# Designing a minibinder for an Aminobacterium eL8/eL30/eS12/Gadd45 domain protein

The target is a ribosomal protein eL8/eL30/eS12/Gadd45 domain-containing protein from Aminobacterium; the sequence used may represent just one domain.

Target sequence: MIEQELFSVLGLARRAGLLIIGVDEINKKLKKNKEGLLVLLASDASSSVKRSVTAKMAEGQSILINIPLTCGEVSRAIGTTSTQIVALSRRSGLGEKIQALLAEGGNMLE

Its binding site is a mostly helical surface, with nonpolar side chains flanked by charged ones. A 78-residue minibinder meets it through helix 2, helix 4 and a loop.

Starting binder: SAREILDAAAAFSRGEPSNLAAVIYEFVLMLFRPIVNFEDADEIARTLREIAPGDLSDEDRAVYRVALELYEERKAAQ

The predicted pose of the binder on its target:
């Protein structure tokens, strides 16, 4: 199921050092963004977090996707206590895998 | 499947376009199952170890290393 696959790929990405975790760190990377980020928002993330990153994603190559994992599930997958949002490079191999999983599940891609 | 993972690793060794990180991710999925077929997992790990780490991108090498660490952890716990 896509939820279990997403849970596992996030854990792998975290351990491999590929995740950008939390809104502040993501916003810093979005400012420098020529490469494009895949920004993943937990299903129950706050409206303020979503607005914050959306404001920084102007005409860049970054995309924002709501994923079918809650904040609790995301936090458990990556070994944190309270995480609503993560990101990684759109061009990474795991980034491409995540995009493929989400497309297969019928979620919007840019 | 173990065969699909092995085939993809061989394709990488031949220089064919492949997303090796995604292949390694499929191996990690196998390791997270409640019951792991270690005949398959051992073969995959052996095949992955035949890839020289110097042939991998920085990202692929990071994913590769983590996956083999997870394999060893899971095998020790069996």
């Amino acid at each position: 199921m896509i939820e279990q696959e997403l849970f596992s790929v996030l854990g792998l990405a975290r351990r491999a050092g590929l995740l950008i975790i939390g809104v502040d760190e993501i916003n810093k990377k979005l400012k420098k963004n020529k490469e494009g980020l895949l920004v993943l928002l937990a299903s129950d993330a706050s409206s303020s977090v979503k607005r914050s990153v959306t404001a920084k994603m102007a005409e860049g190559q970054s995309i924002l996707i709501n994923i079918p994992l809650t904040c609790g599930e995301v936090s458990r997958a990556i070994g944190t206590t309270s995480t609503q949002i993560v990101a990684l490079s759109r061009r990474s191999g795991l980034g491409e895998k995540i995009q493929a999983l989400l497309a297969e599940g019928g979620n919007m891609l840019e | 499947s173990a065969r699909e993972i092995l085939d993809a690793a061989a394709a990488f060794s031949r220089g064919e376009p492949s997303n090796l990180a995604a292949v390694i991710y499929e191996f990690v999925l196998m390791l997270f199952r409640p019951i792991v077929n270690f005949e398959d997992a051992d073969e995959i790990a052996r095949t992955l170890r035949e890839i020289a780490p110097g042939d991998l991108s920085d990202e692929d090498r990071a994913v590769y290393r983590v996956a083999l660490e997870l394999y060893e952890e899971r095998k020790a716990a069996q």

The site's nonpolar residues include Val9, Leu12, Ala16, Leu18 and Leu94, alongside Glu5, Ser8, Arg15, Gly93 and Lys97. Nothing here is measured: all structures and outcomes are computed predictions.

Each variant changes the binder and is compared with the baseline, the best design so far, which is initially the starting binder.

## Tyr25→Ile and Leu29→Asn

Should I worry that Tyr25→Ile with Leu29→Asn might harm binding?

Result: Yes, binding is predicted to worsen. On helix 2, Tyr25 touches the target's Glu5, Ser8, Val9, Leu12 and Lys97. Isoleucine keeps only Val9 and Lys97, adding target Leu94. Asn29 gains a hydrogen bond to target Ser8, while binder Ala22 loses its contact. Reduced packing may be the cost, although the two changes cannot be separated.

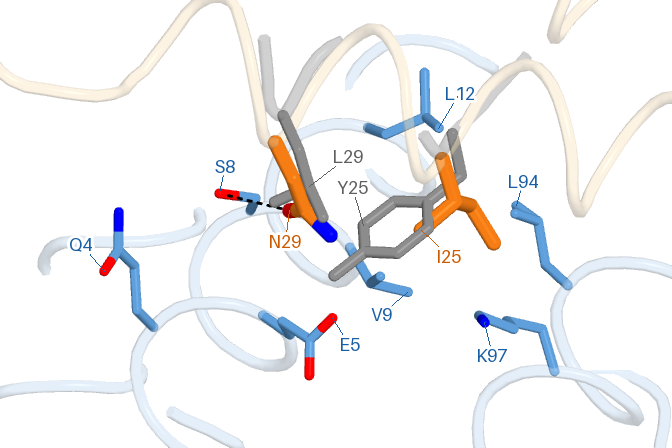
Tyr25→Ile and Leu29→Asn, with old side chains gray, new ones orange and target residues, including Glu5, Ser8, Val9 and Lys97, blue. Here and below, any dashes link polar atoms that lie close in one sampled model; the description keeps to bonds found in a majority of the models.

## Leu70→Tyr

Which direction does binding move with Leu70→Tyr?

Result: Nowhere; predicted binding stays about level. Either side chain rests against the target's Arg15 from helix 4, so the ring appears to add little. The baseline keeps leucine.

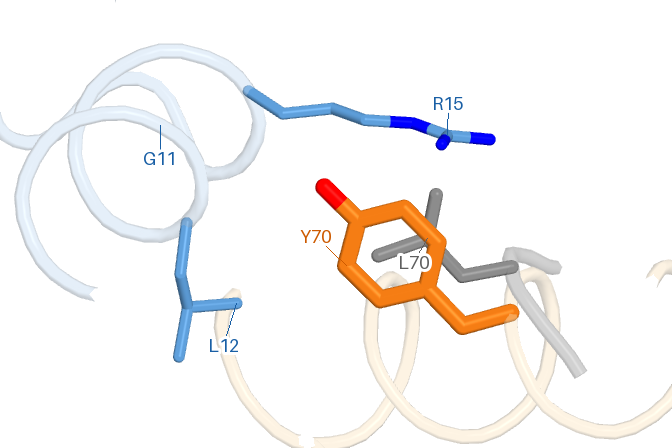
Leu70→Tyr beside target Gly11, Leu12 and Arg15.

## Val66→Asp

Would ordering Val66→Asp give me a better binder?

Result: No, it is predicted to be far worse. Val66, on helix 4, sits against the target's Leu12, Arg15 and Ala16. With aspartate, the binder cannot be placed reliably. Despite the nearby arginine, burying a charge against leucine and alanine is probably too costly.

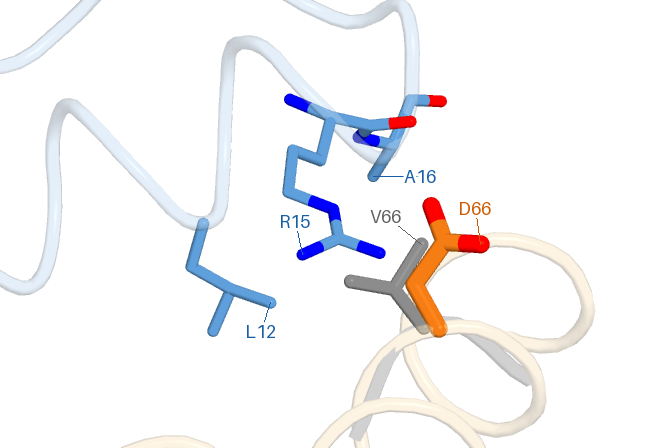
Val66→Asp overlaid on the baseline's pose, with target Leu12, Arg15 and Ala16.

## Tyr25→Phe

In brief, what is the expected effect of Tyr25→Phe?

Result: It is expected to enhance binding greatly. Phenylalanine keeps tyrosine's packing against the target's Glu5, Ser8, Val9, Leu12 and Lys97, giving up a hydrogen bond to the Glu5 backbone. That bond may not repay the cost of removing water from the hydroxyl. This variant becomes the baseline.

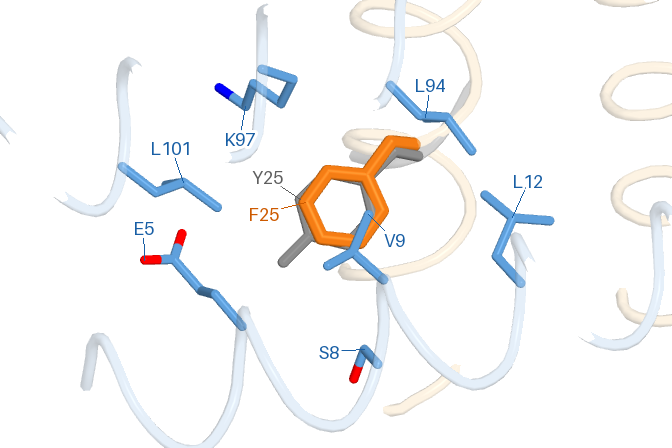
Tyr25→Phe among target residues including Glu5, Ser8, Val9, Leu12 and Lys97.

## Ala62→Val

Is there reason to fear that Ala62→Val spoils binding?

Result: Yes, predicted binding falls sharply. Both residues touch the target's Ala16 from helix 4, so the contacts alone do not explain it. Valine branches next to the backbone, which suits a helix less well and may crowd this close approach.

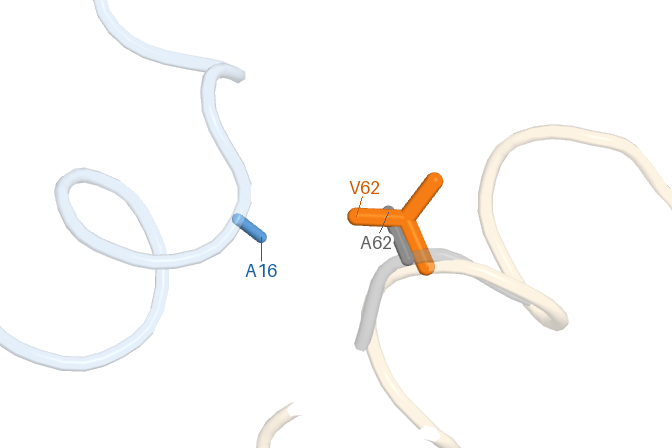
Ala62→Val opposite target Ala16.

## Ala21→Leu and Leu29→His

Which way does binding go with Ala21→Leu and Leu29→His?

Result: Steeply downward, in the prediction. On helix 2, Ala21 touches the target's Gly93 and Leu94, whereas leucine reaches only Gly93. His29 adds contact with target Gln4 and a hydrogen bond to target Ser8, but binder Asn19 and Ala22 both disengage. The larger leucine may prop this region open, though neither change is tested alone.

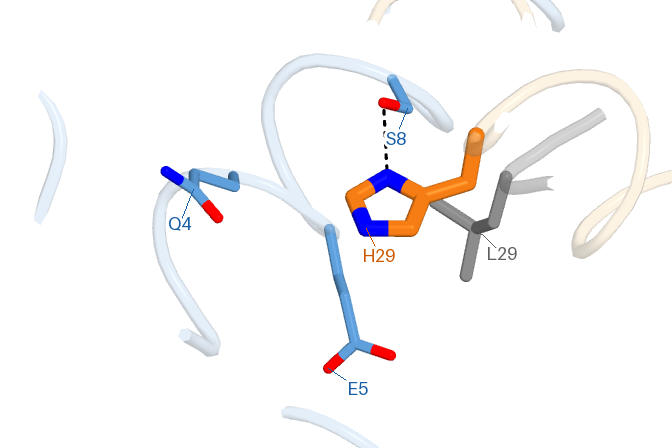
Leu29→His near target Gln4, Glu5 and Ser8.

## Asn19→Arg

Would Asn19→Arg give me a better binder than the baseline?

Result: No, the modelled binder is much worse. From its loop, Asn19 touches the target's Gly93 and hydrogen-bonds to its backbone. Arginine finds no lasting partner. Binder Ala21 also loses target Leu94, although Phe25 gains target Leu101. The short amide seems to anchor the loop.

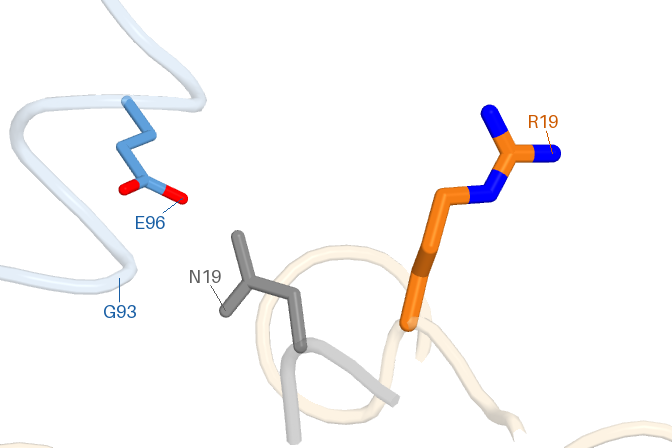
Asn19→Arg near target Gly93 and Glu96.

## Phe25→Leu and Val63→Leu

What effect should I expect from Phe25→Leu with Val63→Leu?

Result: They are expected to diminish binding. Leu25 retains only the target's Val9 and Lys97. On helix 4, Leu63 keeps target Leu12 and Leu94 and adds Ala16 and Leu18. Losing the ring plausibly outweighs that extra reach, but the effect of Leu63 alone is unknown.

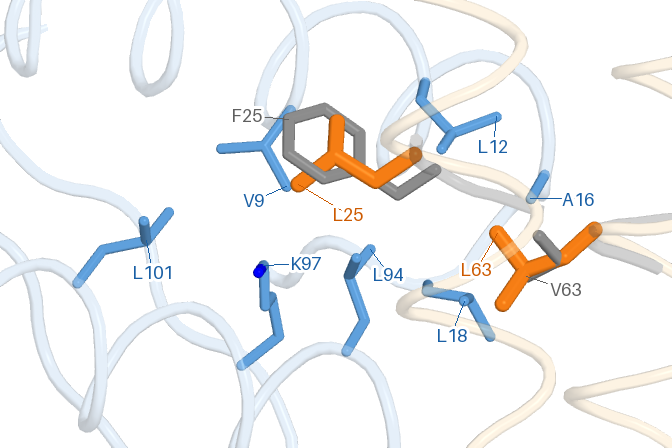
Phe25→Leu and Val63→Leu with target residues including Val9, Leu12, Ala16, Leu18 and Lys97.

## Phe32→Met and Ala62→Ile

Should I be concerned about combining Phe32→Met and Ala62→Ile?

Result: Yes, binding is predicted to worsen greatly. Phe32, on helix 2, leans on the target's Ser8, which methionine only grazes. Ile62 still meets target Ala16, but binder Glu69 loses its salt bridge to target Arg15. Isoleucine branches like valine, making position 62 the likelier cause, though methionine may contribute.

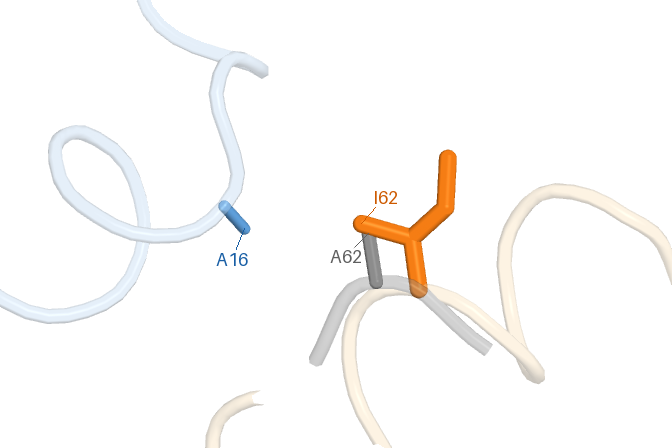
Ala62→Ile opposite target Ala16.

## Glu26→Ile

Where does Glu26→Ile take binding?

Result: Downward, as computed. Glu26, on helix 2, forms a salt bridge with the target's Lys97 while lying near the like-charged target Glu5. Isoleucine holds no stable contact, and binder Leu29 and Phe32 lose theirs too. The bridge apparently matters more than relieving the repulsion.

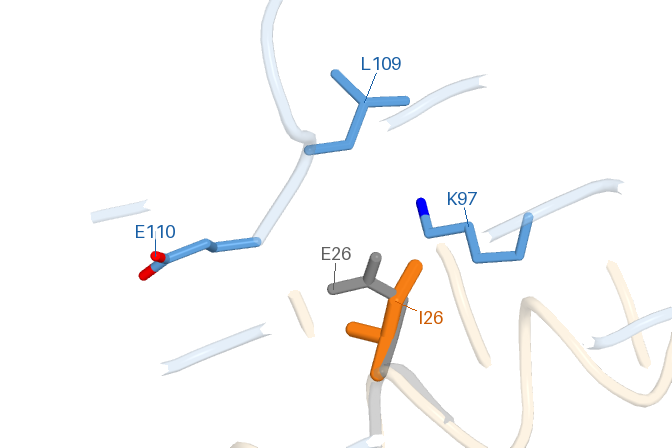
Glu26→Ile with target Lys97, Leu109 and Glu110.

## Ala62→Phe

If I order Ala62→Phe, do I get a better binder?

Result: No, a worse one is predicted. The ring still touches only the target's Ala16, adding bulk without new partners. The penalty is smaller than with valine, suggesting that shape near the backbone matters as well as size.

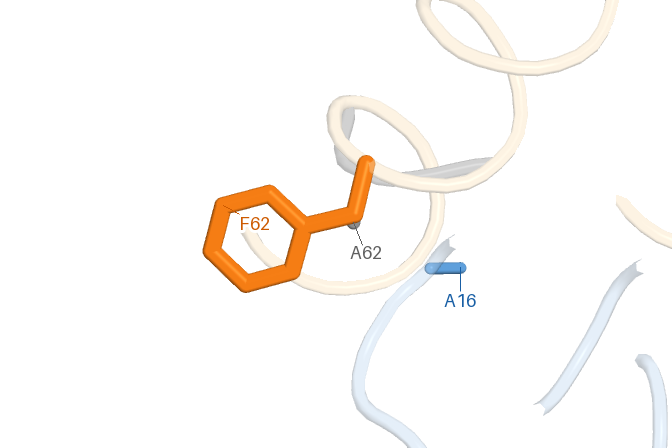
Ala62→Phe beside target Ala16.

## Ala22→Glu

For a short report, how should Ala22→Glu affect binding?

Result: It is expected to weaken binding. Ala22, on helix 2, touches the target's Lys97; glutamate keeps that contact and adds a salt bridge. The contacts therefore leave the decline unexplained. Possibly the new charge repels binder Glu26, one turn away, or competes with it for the lysine.

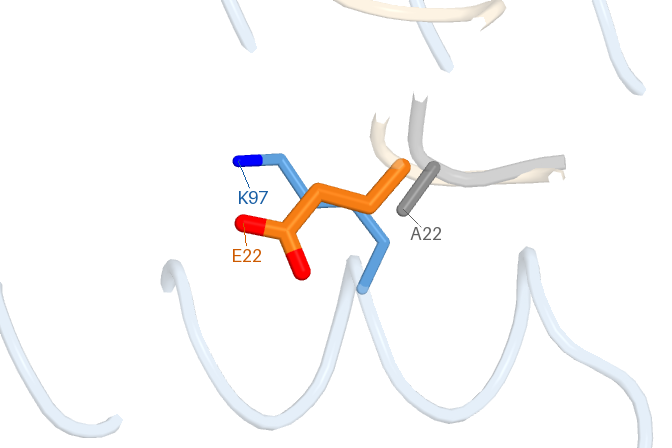
Ala22→Glu next to target Lys97.

## Phe25→Arg

Need I worry that Phe25→Arg will damage binding?

Result: Yes, modelled binding weakens. Arginine leaves the ring's partners for the target's Gly93 and Leu94. Binder Asn19 and Ala21 lose their hold on Gly93, while binder Leu29 and Phe32 gain contacts. A charge probably fits the ring's nonpolar seat poorly, prompting the interface to rearrange.

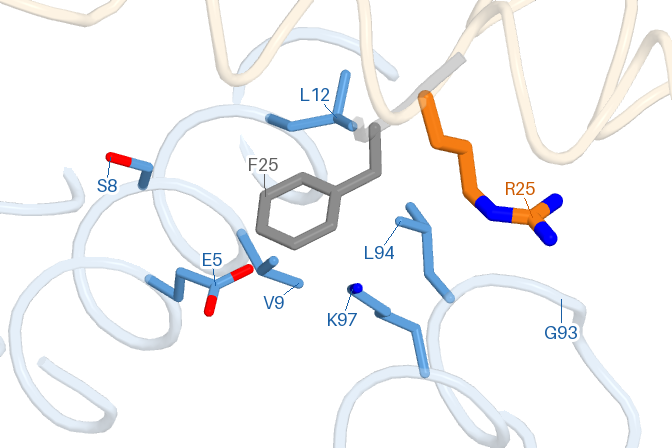
Phe25→Arg with target residues including Val9, Leu12, Gly93 and Leu94.

## Val66→Phe

In which direction does Val66→Phe shift binding?

Result: Far downward, by prediction. Valine fits against the target's Leu12, Arg15 and Ala16, but phenylalanine yields no dependable bound arrangement. Being nonpolar is apparently not enough here, and the ring is probably too large.

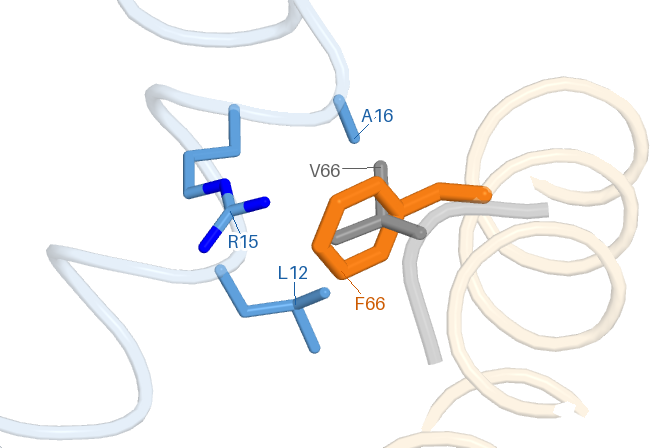
Val66→Phe with target Leu12, Arg15 and Ala16.

## Ser18→Val

Would choosing Ser18→Val give me a better binder than I have now?

Result: Yes, a better binder is predicted. Neither residue makes a persistent target contact from this loop position, so the contacts offer no explanation. Valine might restrict the loop and steady the neighbouring Asn19, but that is conjecture. Val18 joins Phe25 in the baseline.

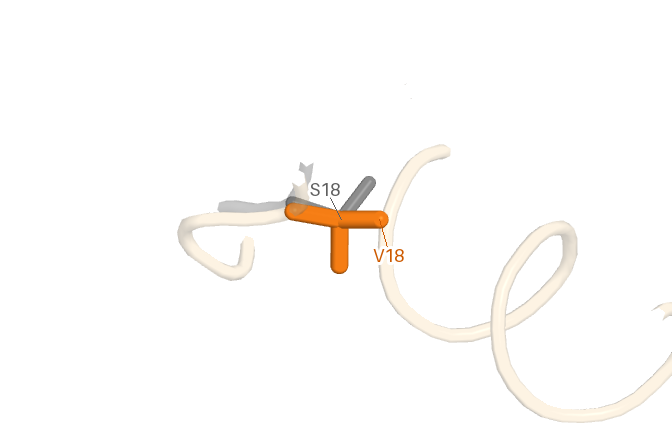
Ser18→Val, with no target residue near enough to show.

## Val66→Met

Briefly, what should Val66→Met do to binding?

Result: It is expected to diminish binding severely. Methionine keeps the target's Arg15 but loses Leu12 and Ala16. Binder Val28 also leaves Leu12, and binder Leu70 and Glu73 let go of Arg15. The longer side chain may push helix 4 out of position.

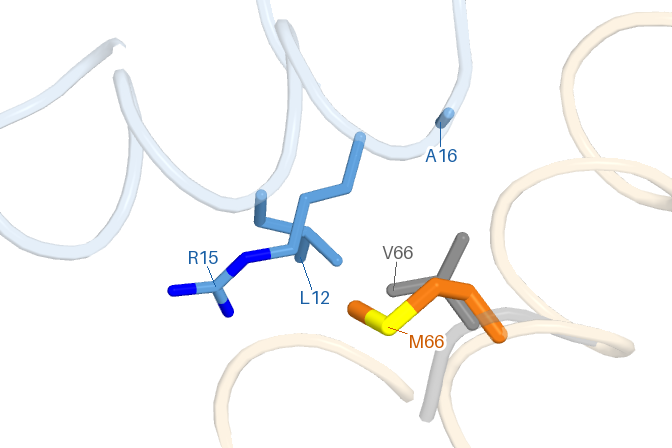
Val66→Met beside target Leu12, Arg15 and Ala16.

## Asn19→Glu

I'm worried Asn19→Glu might wreck binding. Should I be?

Result: Yes, a large loss is predicted. The hydrogen bond to the target's Gly93 disappears, and glutamate sits near the negatively charged target Glu96. Binder Ala22 loses target Lys97, while Phe25 gains target Leu101. Since arginine also fares badly, the missing anchor probably matters more than the sign of the charge.

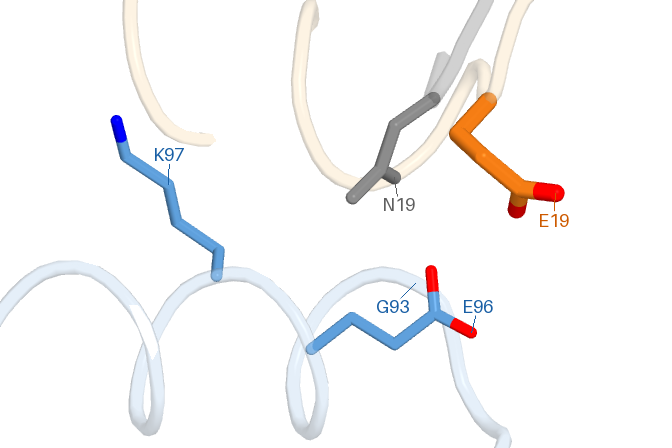
Asn19→Glu near target Gly93, Glu96 and Lys97.

## Phe32→Glu and Arg74→Lys

Which direction does binding move with Phe32→Glu and Arg74→Lys?

Result: Upward, as modelled. In this baseline Phe32 has no consistent target contact, whereas glutamate hydrogen-bonds to the target's Ser8. Position 74, on helix 4, has no steady partner either way, and binder Leu70 and Glu73 lose target Arg15. The new bond may help, but neither change is isolated. Both enter the baseline.

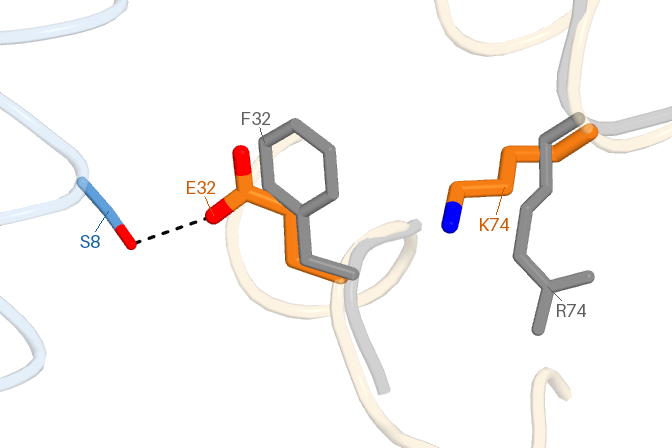
Phe32→Glu and Arg74→Lys, with target Ser8.

## Ala21→Asn and Leu29→Thr

Would ordering Ala21→Asn with Leu29→Thr improve my binder?

Result: No, it is predicted to become far worse. Asn21 keeps alanine's contacts with the target's Gly93 and Leu94. Thr29 loses target Glu5, and binder Glu32 loses its bond to target Ser8. Burying an amide or shortening position 29 could each be responsible.

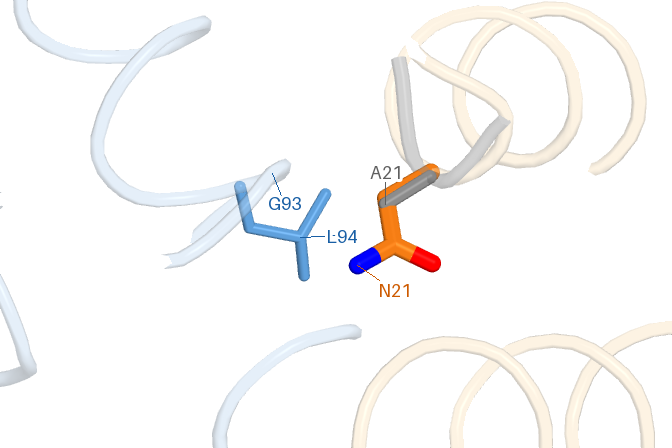
Ala21→Asn against target Gly93 and Leu94.

## The resulting design

The best design carries Ser18→Val, Tyr25→Phe, Phe32→Glu and Arg74→Lys. It is predicted to bind far better than the start, with a confidently modelled interface.

Final binder: SAREILDAAAAFSRGEPVNLAAVIFEFVLMLERPIVNFEDADEIARTLREIAPGDLSDEDRAVYRVALELYEEKKAAQ

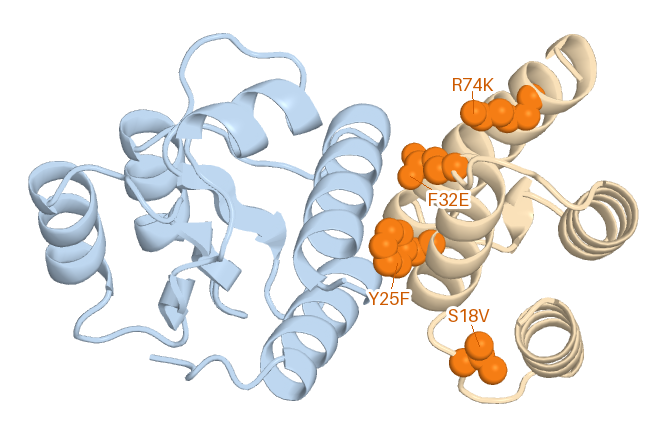
The final complex, with the target pale blue, the binder pale orange and side chains differing from the start as orange spheres.

## What this target wants

The predictions favor a closely fitted nonpolar centre. Binder Phe25 spreads a ring across target Val9, Leu12 and their neighbours, and does better without a hydroxyl. On helix 4, compact Val66 and small Ala62 suit the surface around target Ala16, while Val63 covers target Leu12 and Leu94.

Around that centre, they favor a neutral amide at binder position 19 for the target's Gly93 backbone, and an acid at 26 for target Lys97. Alanine is preferred to glutamate at binder position 22, and Val18 seems to help indirectly. Support for binder Ala21, Leu29, Glu32, Val63 and Lys74 comes only from paired changes.

The predictions argue against enlarging binder positions 62 or 66, placing charge at 19, 25 or 66, and giving up the ring at 25. An added hydrogen bond or salt bridge does not by itself ensure better predicted binding.